Client: The target is the bacillithiol system redox-active protein YtxJ from Flavobacteriales.

Target sequence: MIWNDFKEEAQLNELIDRSSDEFICIFKHSARCNISTMVKSRLESSSDEKIQSQPIFLINVLKNRAISDQVASTFNLVHESPQLLVVKNRELIHHSAHTGITVEGLKQALTNNS

Starting nanobody: QVQLVESGGGLVQAGGSLRLSCAASGSDFRLYLMGWYRQAPGKQRDFLAVINSDGNALYADSVKGRFTISRDNAKNTAYLQMNSLKVEDTAVYYCAAIGSRDTDLQYWGQGTQVTVSS

Predicted starting complex, target first:
Amino acid sequence: MIWNDFKEEAQLNELIDRSSDEFICIFKHSARCNISTMVKSRLESSSDEKIQSQPIFLINVLKNRAISDQVASTFNLVHESPQLLVVKNRELIHHSAHTGITVEGLKQALTNNS
Amino acid sequence: QVQLVESGGGLVQAGGSLRLSCAASGSDFRLYLMGWYRQAPGKQRDFLAVINSDGNALYADSVKGRFTISRDNAKNTAYLQMNSLKVEDTAVYYCAAIGSRDTDLQYWGQGTQVTVSS
Repeated sequence: MIWNDFKEEAQLNELIDRSSDEFICIFKHSARCNISTMVKSRLESSSDEKIQSQPIFLINVLKNRAISDQVASTFNLVHESPQLLVVKNRELIHHSAHTGITVEGLKQALTNNS
Repeated sequence: QVQLVESGGGLVQAGGSLRLSCAASGSDFRLYLMGWYRQAPGKQRDFLAVINSDGNALYADSVKGRFTISRDNAKNTAYLQMNSLKVEDTAVYYCAAIGSRDTDLQYWGQGTQVTVSS
């Protein structure tokens, strides 16, 4: 699993621009939350090569809540943690939260919108 | 404010089954993840399972395959089906409601005793 830090507000516009060429996956994580840690581990344990090779941009919501709120306002979502977003062609094409974040849901988002 | 009342605990022989219920009141049930935890004497409270409003569940490795969490949103009730019970499953079992938009917002029941005899 390829985790990249999303810790600066300028990164959001850069990621949205990149979404024209590739899927952009954003994961909101709270290390204080057991559900968030278990969901992160669920994704990491996948044997699917597409999932394991997909870069995921991780927001630490404990340190960078403002970035998490910026993402929520940009895509007209309620903030949740954990939360998974998939962006393609500047549009939010998938979102899920908490125990609804699954390997299968992510795989379908990356497959059905390619 | 959410109030939680657990029921269904009791004495059961090893290898047996038991179903716990957790009735919730005082708020919109669908705003909460529902969880089950347990605490044996002298031990820390252990996570067992959690389920979101759509029915997606996560389990602790120690109970995966034996325990099933479920919920009925129309009845504001969560359940824990416990199969293949072992003596080491003896504990007080607690229901929790966890805010989906604020996981620091947690409400707990008073607990129900489960005793597994050999």

Consultant: Every structure and change in binding discussed here is predicted, not measured.

Client: Numbering sequentially along each chain, the first round gives the nanobody N52T, N56R, S100Q and T103D. How does binding change?

Consultant: They are predicted to erode it severely. Originally, N52 and N56 in CDR2 hydrogen-bond to target T99, while in CDR3, S100 bonds to target H98 and T103 rests against target C33. The variant has no reliable pose, so no single mutation can be blamed. The starting design stays.

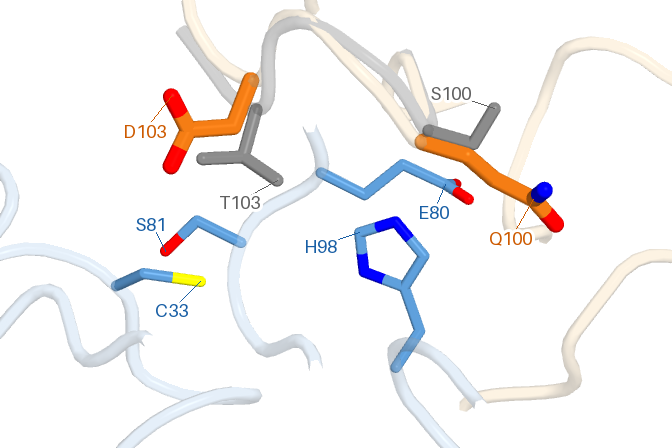
T103D and S100Q overlaid on the earlier pose near target C33, E80, S81 and H98, with old side chains gray, new ones orange and target residues blue. Each close-up shows one of several predicted models, with close polar atoms joined by dashes; a bond that most other predictions lack is treated as absent in the text.

Client: What is expected from V50A, N56T, S100K and D104E?

Consultant: Likely improved binding, making this the best design so far. A50 still meets target I35, T56 keeps the bond to target T99, and E104 keeps the salt bridge to target R32. K100 adds packing against target H98. Binder L33 and F47 now reach target I35 and binder Y37 bonds to target N34, although binder N52 and A57 lose hydrogen bonds. The smaller alanine may let the target helix settle closer, but the four mutations share the credit.

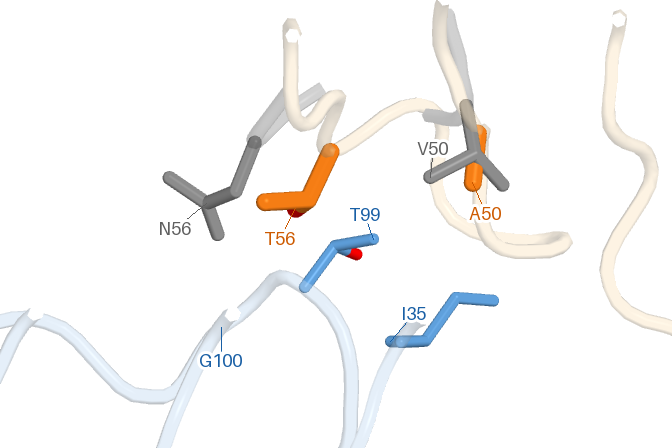
N56T and V50A with target I35, T99 and G100.

Client: Does adding A57P strengthen or weaken binding?

Consultant: Neither; predicted binding stays about the same. Alanine and proline both only graze target T99, and binder F47 loses its contact with target I35. CDR2 seems to tolerate the rigid ring, but it is not adopted here.

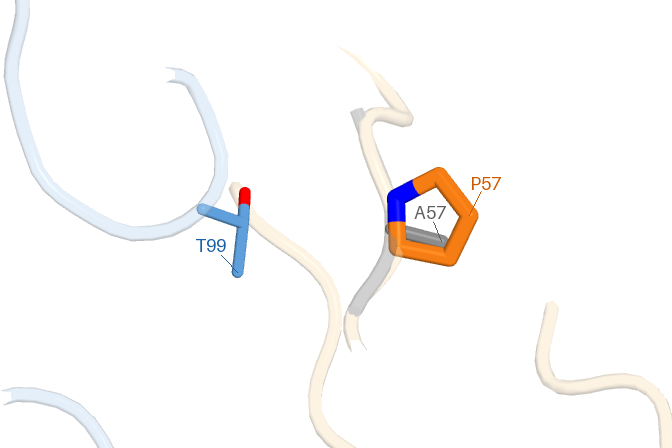
A57P beside target T99.

Client: And N52S: stronger or weaker?

Consultant: About equal in the prediction. Asparagine skims target A97, H98 and T99, whereas the shorter serine hydrogen-bonds to that threonine. The bond may merely replace one with water. N52 stays.

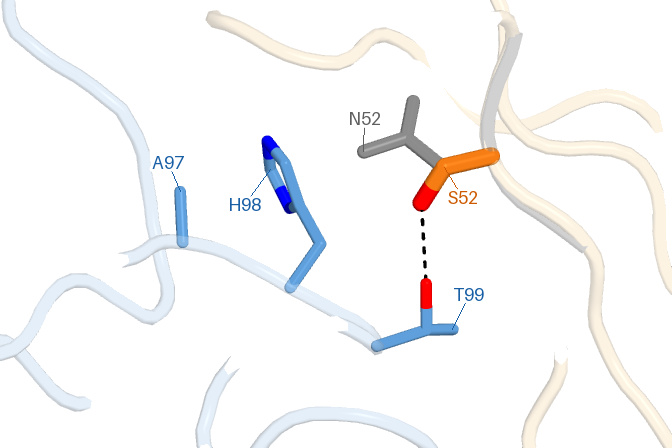
N52S with target A97, H98 and T99.

Client: What do A50V, T56I, L58M and E104D do?

Consultant: They leave predicted binding as is, and are not kept. Positions 50, 56 and 104 retain their partners. M58 gives up target I35 but reaches V39 and R42 along the same helix, and binder N52 bonds to target T99. The contacts that binder L33, Y37 and F47 gained in round two disappear, which fits the idea that a small residue at 50 allows them.

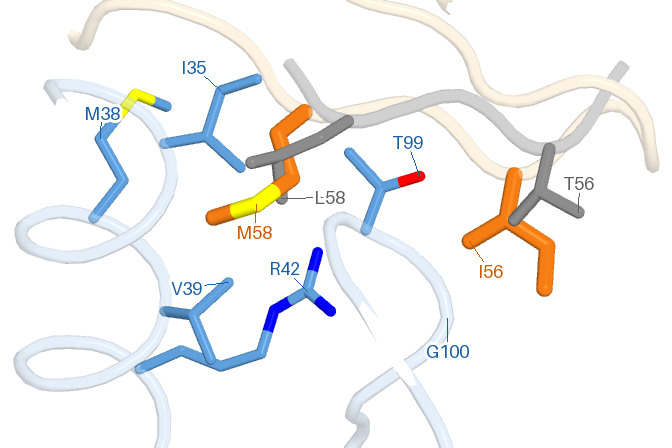
L58M and T56I with target I35, M38, V39, R42, T99 and G100.

Client: How should R101W compare with the best design so far?

Consultant: Binding is expected to be impaired, so R101 stays. Both side chains lie against target V78, and the contacts do not explain the loss. This CDR3 site may prefer something flexible or positive, with target E80 nearby.

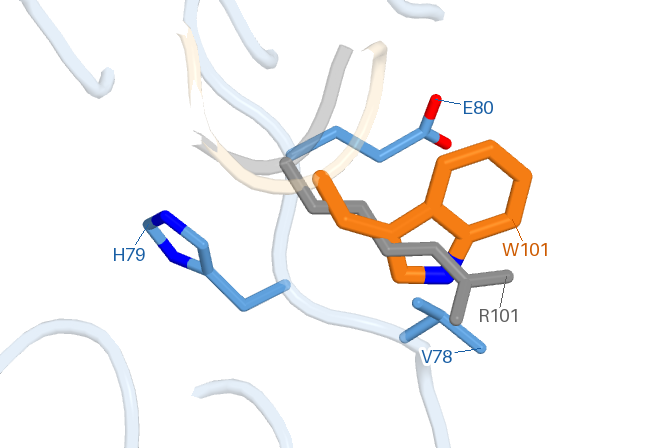
R101W with target V78, H79 and E80.

Client: Does L33Y strengthen or weaken binding?

Consultant: It is predicted to weaken it greatly. L33 in CDR1 touches both I35 and H98 on the target, and with tyrosine no trustworthy pose emerges. A larger, polar-tipped ring probably does not fit that space. Leucine remains.

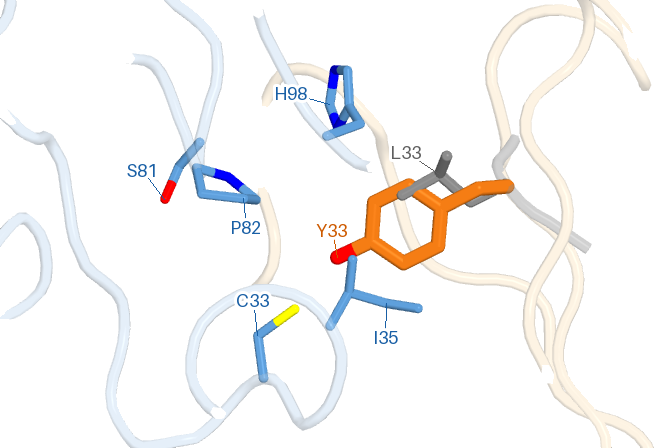
L33Y with target C33, I35, S81, P82 and H98.

Client: A57P together with Y59E: stronger or weaker?

Consultant: Stronger, by prediction, and both carry forward. Position 57 still only brushes target T99, and 59 keeps its backbone hydrogen bond with target R42, so the contacts show no cause. Since A57P alone is neutral, the gain seems to come from Y59E or from the pairing.

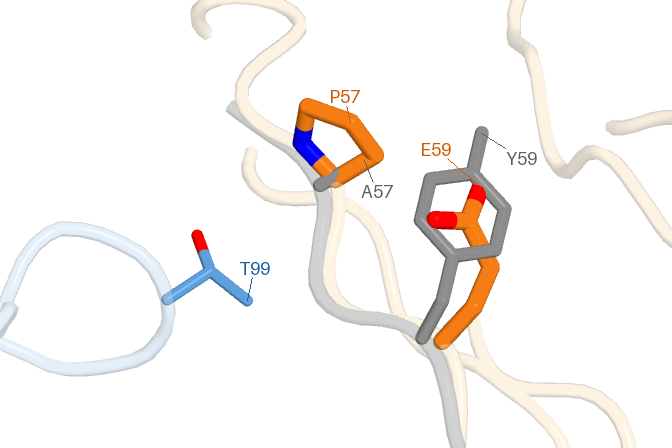
Y59E and A57P with target T99.

Client: How does Q106K change binding?

Consultant: It boosts predicted binding and is kept. This CDR3 residue sits at the rim, where glutamine faintly contacts target R32 and lysine faintly contacts target N34. Such marginal contacts leave the gain unexplained.

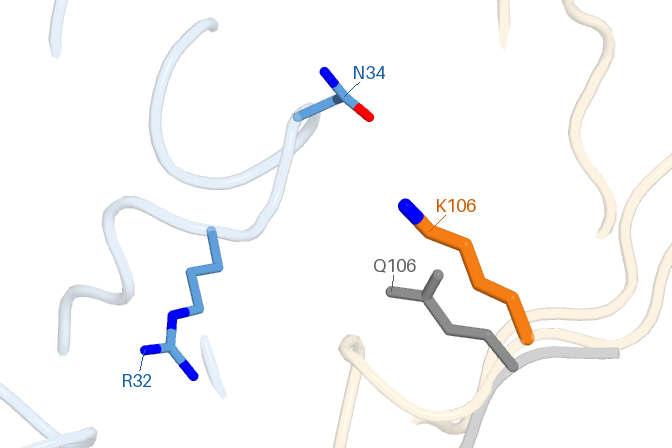
Q106K with target R32 and N34.

Client: What is the outlook for I51G?

Consultant: Binding is expected to be badly impaired, so I51 stays. Either residue hardly reaches target T99, and binder L58 and K100 even gain packing, against target R42 and H98 respectively. The cause may be internal: isoleucine probably supports the base of CDR2, and glycine would remove that support and loosen the backbone.

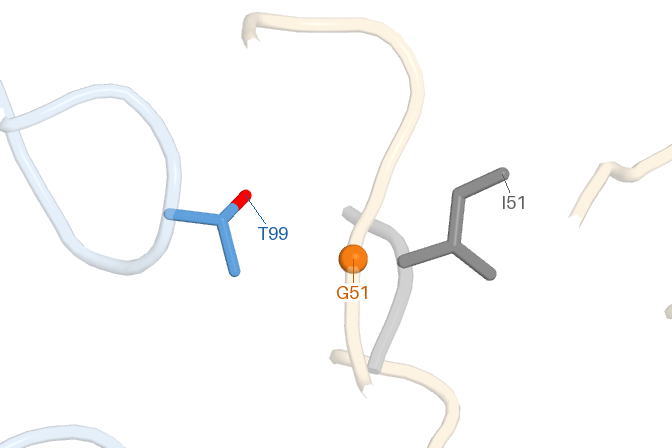
I51G beside target T99.

Client: Do A50Y, E59W, K100N and R101W strengthen or weaken binding?

Consultant: They are predicted to weaken it sharply, and all are dropped. Beforehand, these positions contact target I35, R42, H98, V78 and H79; afterward, the binder cannot be placed with confidence. R101W is already unfavorable alone, and tyrosine at 50 could crowd target I35, but their shares cannot be separated.

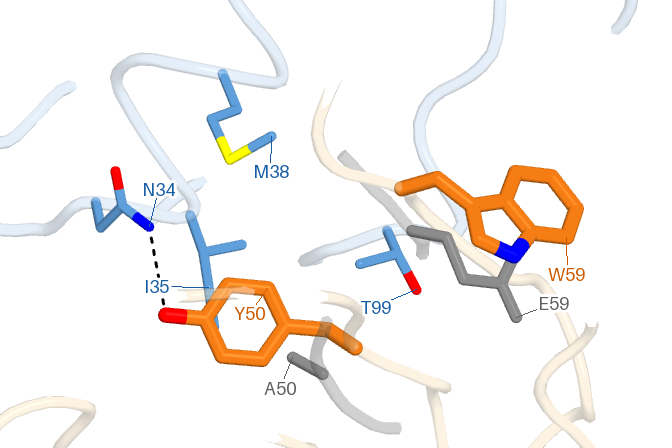
A50Y and E59W with target N34, I35, M38 and T99.

Client: Is L105F stronger or weaker?

Consultant: Stronger in the prediction, giving a new best design so far. Leucine has no lasting contact with the target, whereas phenylalanine reaches target I35, which binder L33 also regains. CDR3 changes partners: R101 leans on target H79, T103 trades packing against target C33 for a hydrogen bond with target S30, and E104 loses its salt bridge to target R32. Covering the hydrophobic isoleucine plausibly outweighs that loss.

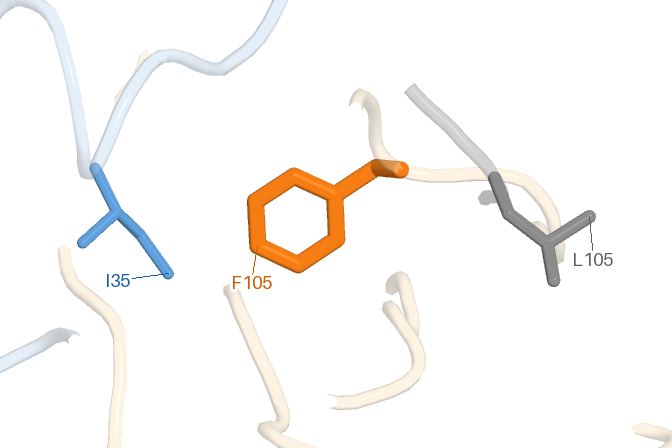
L105F beside target I35, with the old binder laid onto the new pose.

Client: What does L58M do on its own?

Consultant: It leaves computed binding as is. Methionine covers target I35, M38 and T99 just as leucine does, suggesting that either medium-sized hydrophobic chain serves. Binder R101 also comes near the like-charged target R65. L58 stays.

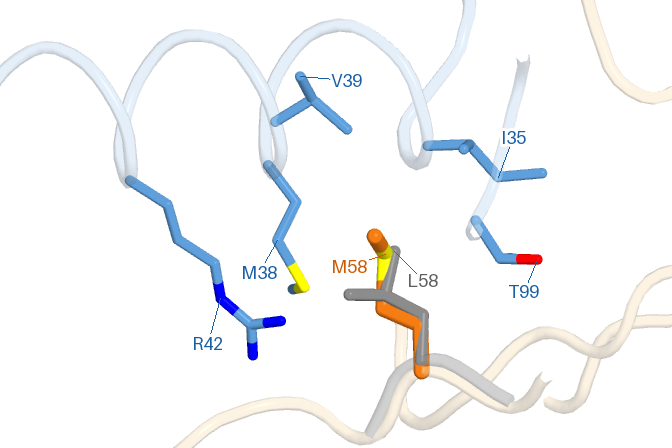
L58M with target I35, M38, V39, R42 and T99.

Client: What is expected of T56F with K100Y?

Consultant: Likely impaired binding in the model, so neither is kept. F56 retains the hydrogen bond to target T99 but loses the packing there. Y100 lies against target H98 but lacks lysine's backbone pairing with target S81, and binder R101 leaves target H79. New contacts from binder N52 and L58 apparently do not compensate. Either ring could be responsible.

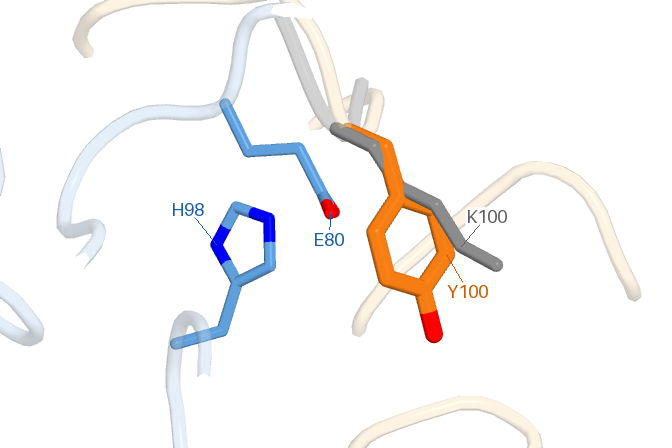
K100Y with target E80 and H98.

Client: Do N52S, T56P, L58W and R101K strengthen or weaken binding?

Consultant: They are predicted to weaken it greatly, and are discarded. S52 and P56 stay by target T99, and K101 by target H79. W58, however, holds only target M38, losing I35 and T99. Despite some new packing elsewhere, target R42 loses both its hydrogen bond with binder E59 and its salt bridge with binder D61. Bulky tryptophan may pry this edge away, though no round isolates it.

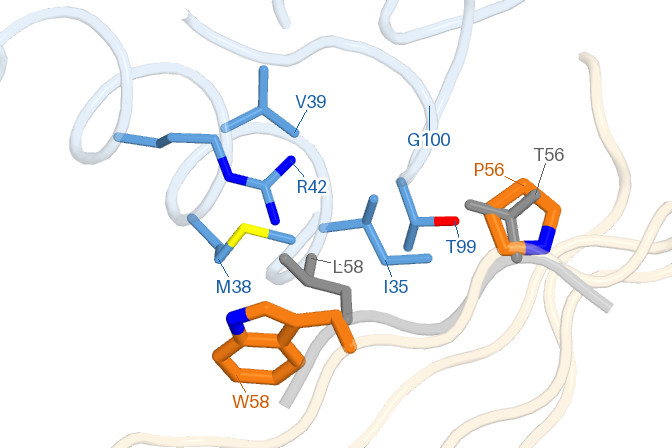
L58W and T56P with target I35, M38, V39, R42, T99 and G100.

Client: F105E: stronger or weaker?

Consultant: Much weaker, by prediction, so F105 stays. Glutamate loses the contact with target I35, while binder R101 and T103 let go of target H79 and S30. Binder T103 returns to target C33 and the salt bridge from binder E104 to target R32 re-forms, without rescuing the design. That supports the value of a hydrophobic ring at 105.

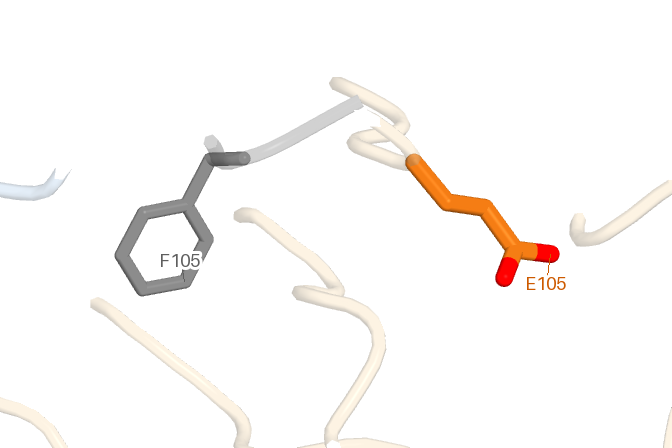
F105E, with the old binder laid onto the new pose.

Client: How does E59S change binding?

Consultant: It leaves predicted binding as is, and E59 stays. Serine keeps the backbone hydrogen bond with target R42, so negative charge seems unnecessary here. The earlier gain with Y59E may owe more to removing tyrosine.

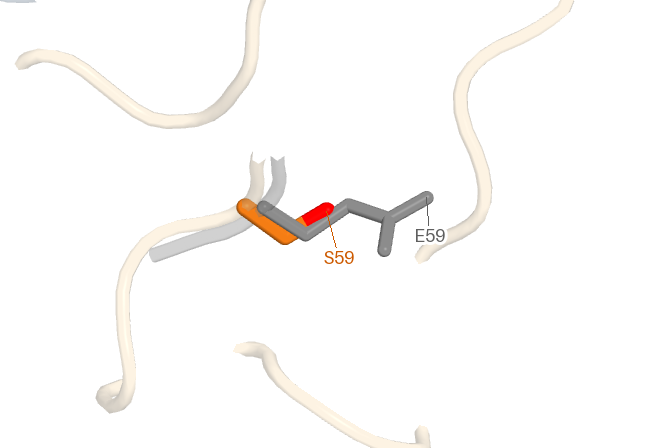
E59S, with no target residue close enough to be drawn.

Client: Which design is best overall?

Consultant: The one from round twelve, carrying V50A, N56T, A57P, Y59E, S100K, D104E, L105F and Q106K. It is predicted to bind far better than the start, with a confidently modelled interface.

Its sequence: QVQLVESGGGLVQAGGSLRLSCAASGSDFRLYLMGWYRQAPGKQRDFLAAINSDGTPLEADSVKGRFTISRDNAKNTAYLQMNSLKVEDTAVYYCAAIGKRDTEFKYWGQGTQVTVSS

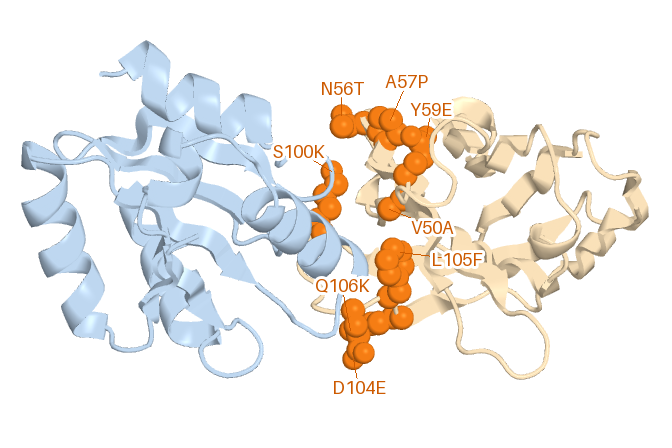
The final complex, with the target pale blue, the binder pale orange and side chains that differ from the start as orange spheres.

Client: So what does this target want from a binder?

Consultant: The predictions favor close hydrophobic cover of the target helix bearing I35 and M38. On the binder, that means leucine at 33, phenylalanine at 47 and 105, a small residue at 50, and leucine or methionine at 58.

Around that patch they favor polar anchors: binder Y37 to target N34, binder T56 to target T99, binder 59 and D61 to target R42, binder K100 to target S81 and H98, and binder T103 to target S30 and C33. Many involve backbone atoms, so loop shape probably matters alongside side-chain chemistry. Glutamate or serine serves at binder 59, and lysine beats glutamine at 106 for unclear reasons.

They disfavor tyrosine at 33, glycine at 51, tryptophan at 101 and glutamate at 105. Large aromatics at 50, 56, 58 and 100 are also suspect, though only from combined mutations. Added bulk looks useful where it reaches hydrophobic surface, as at 105, and risky where the fit is already close.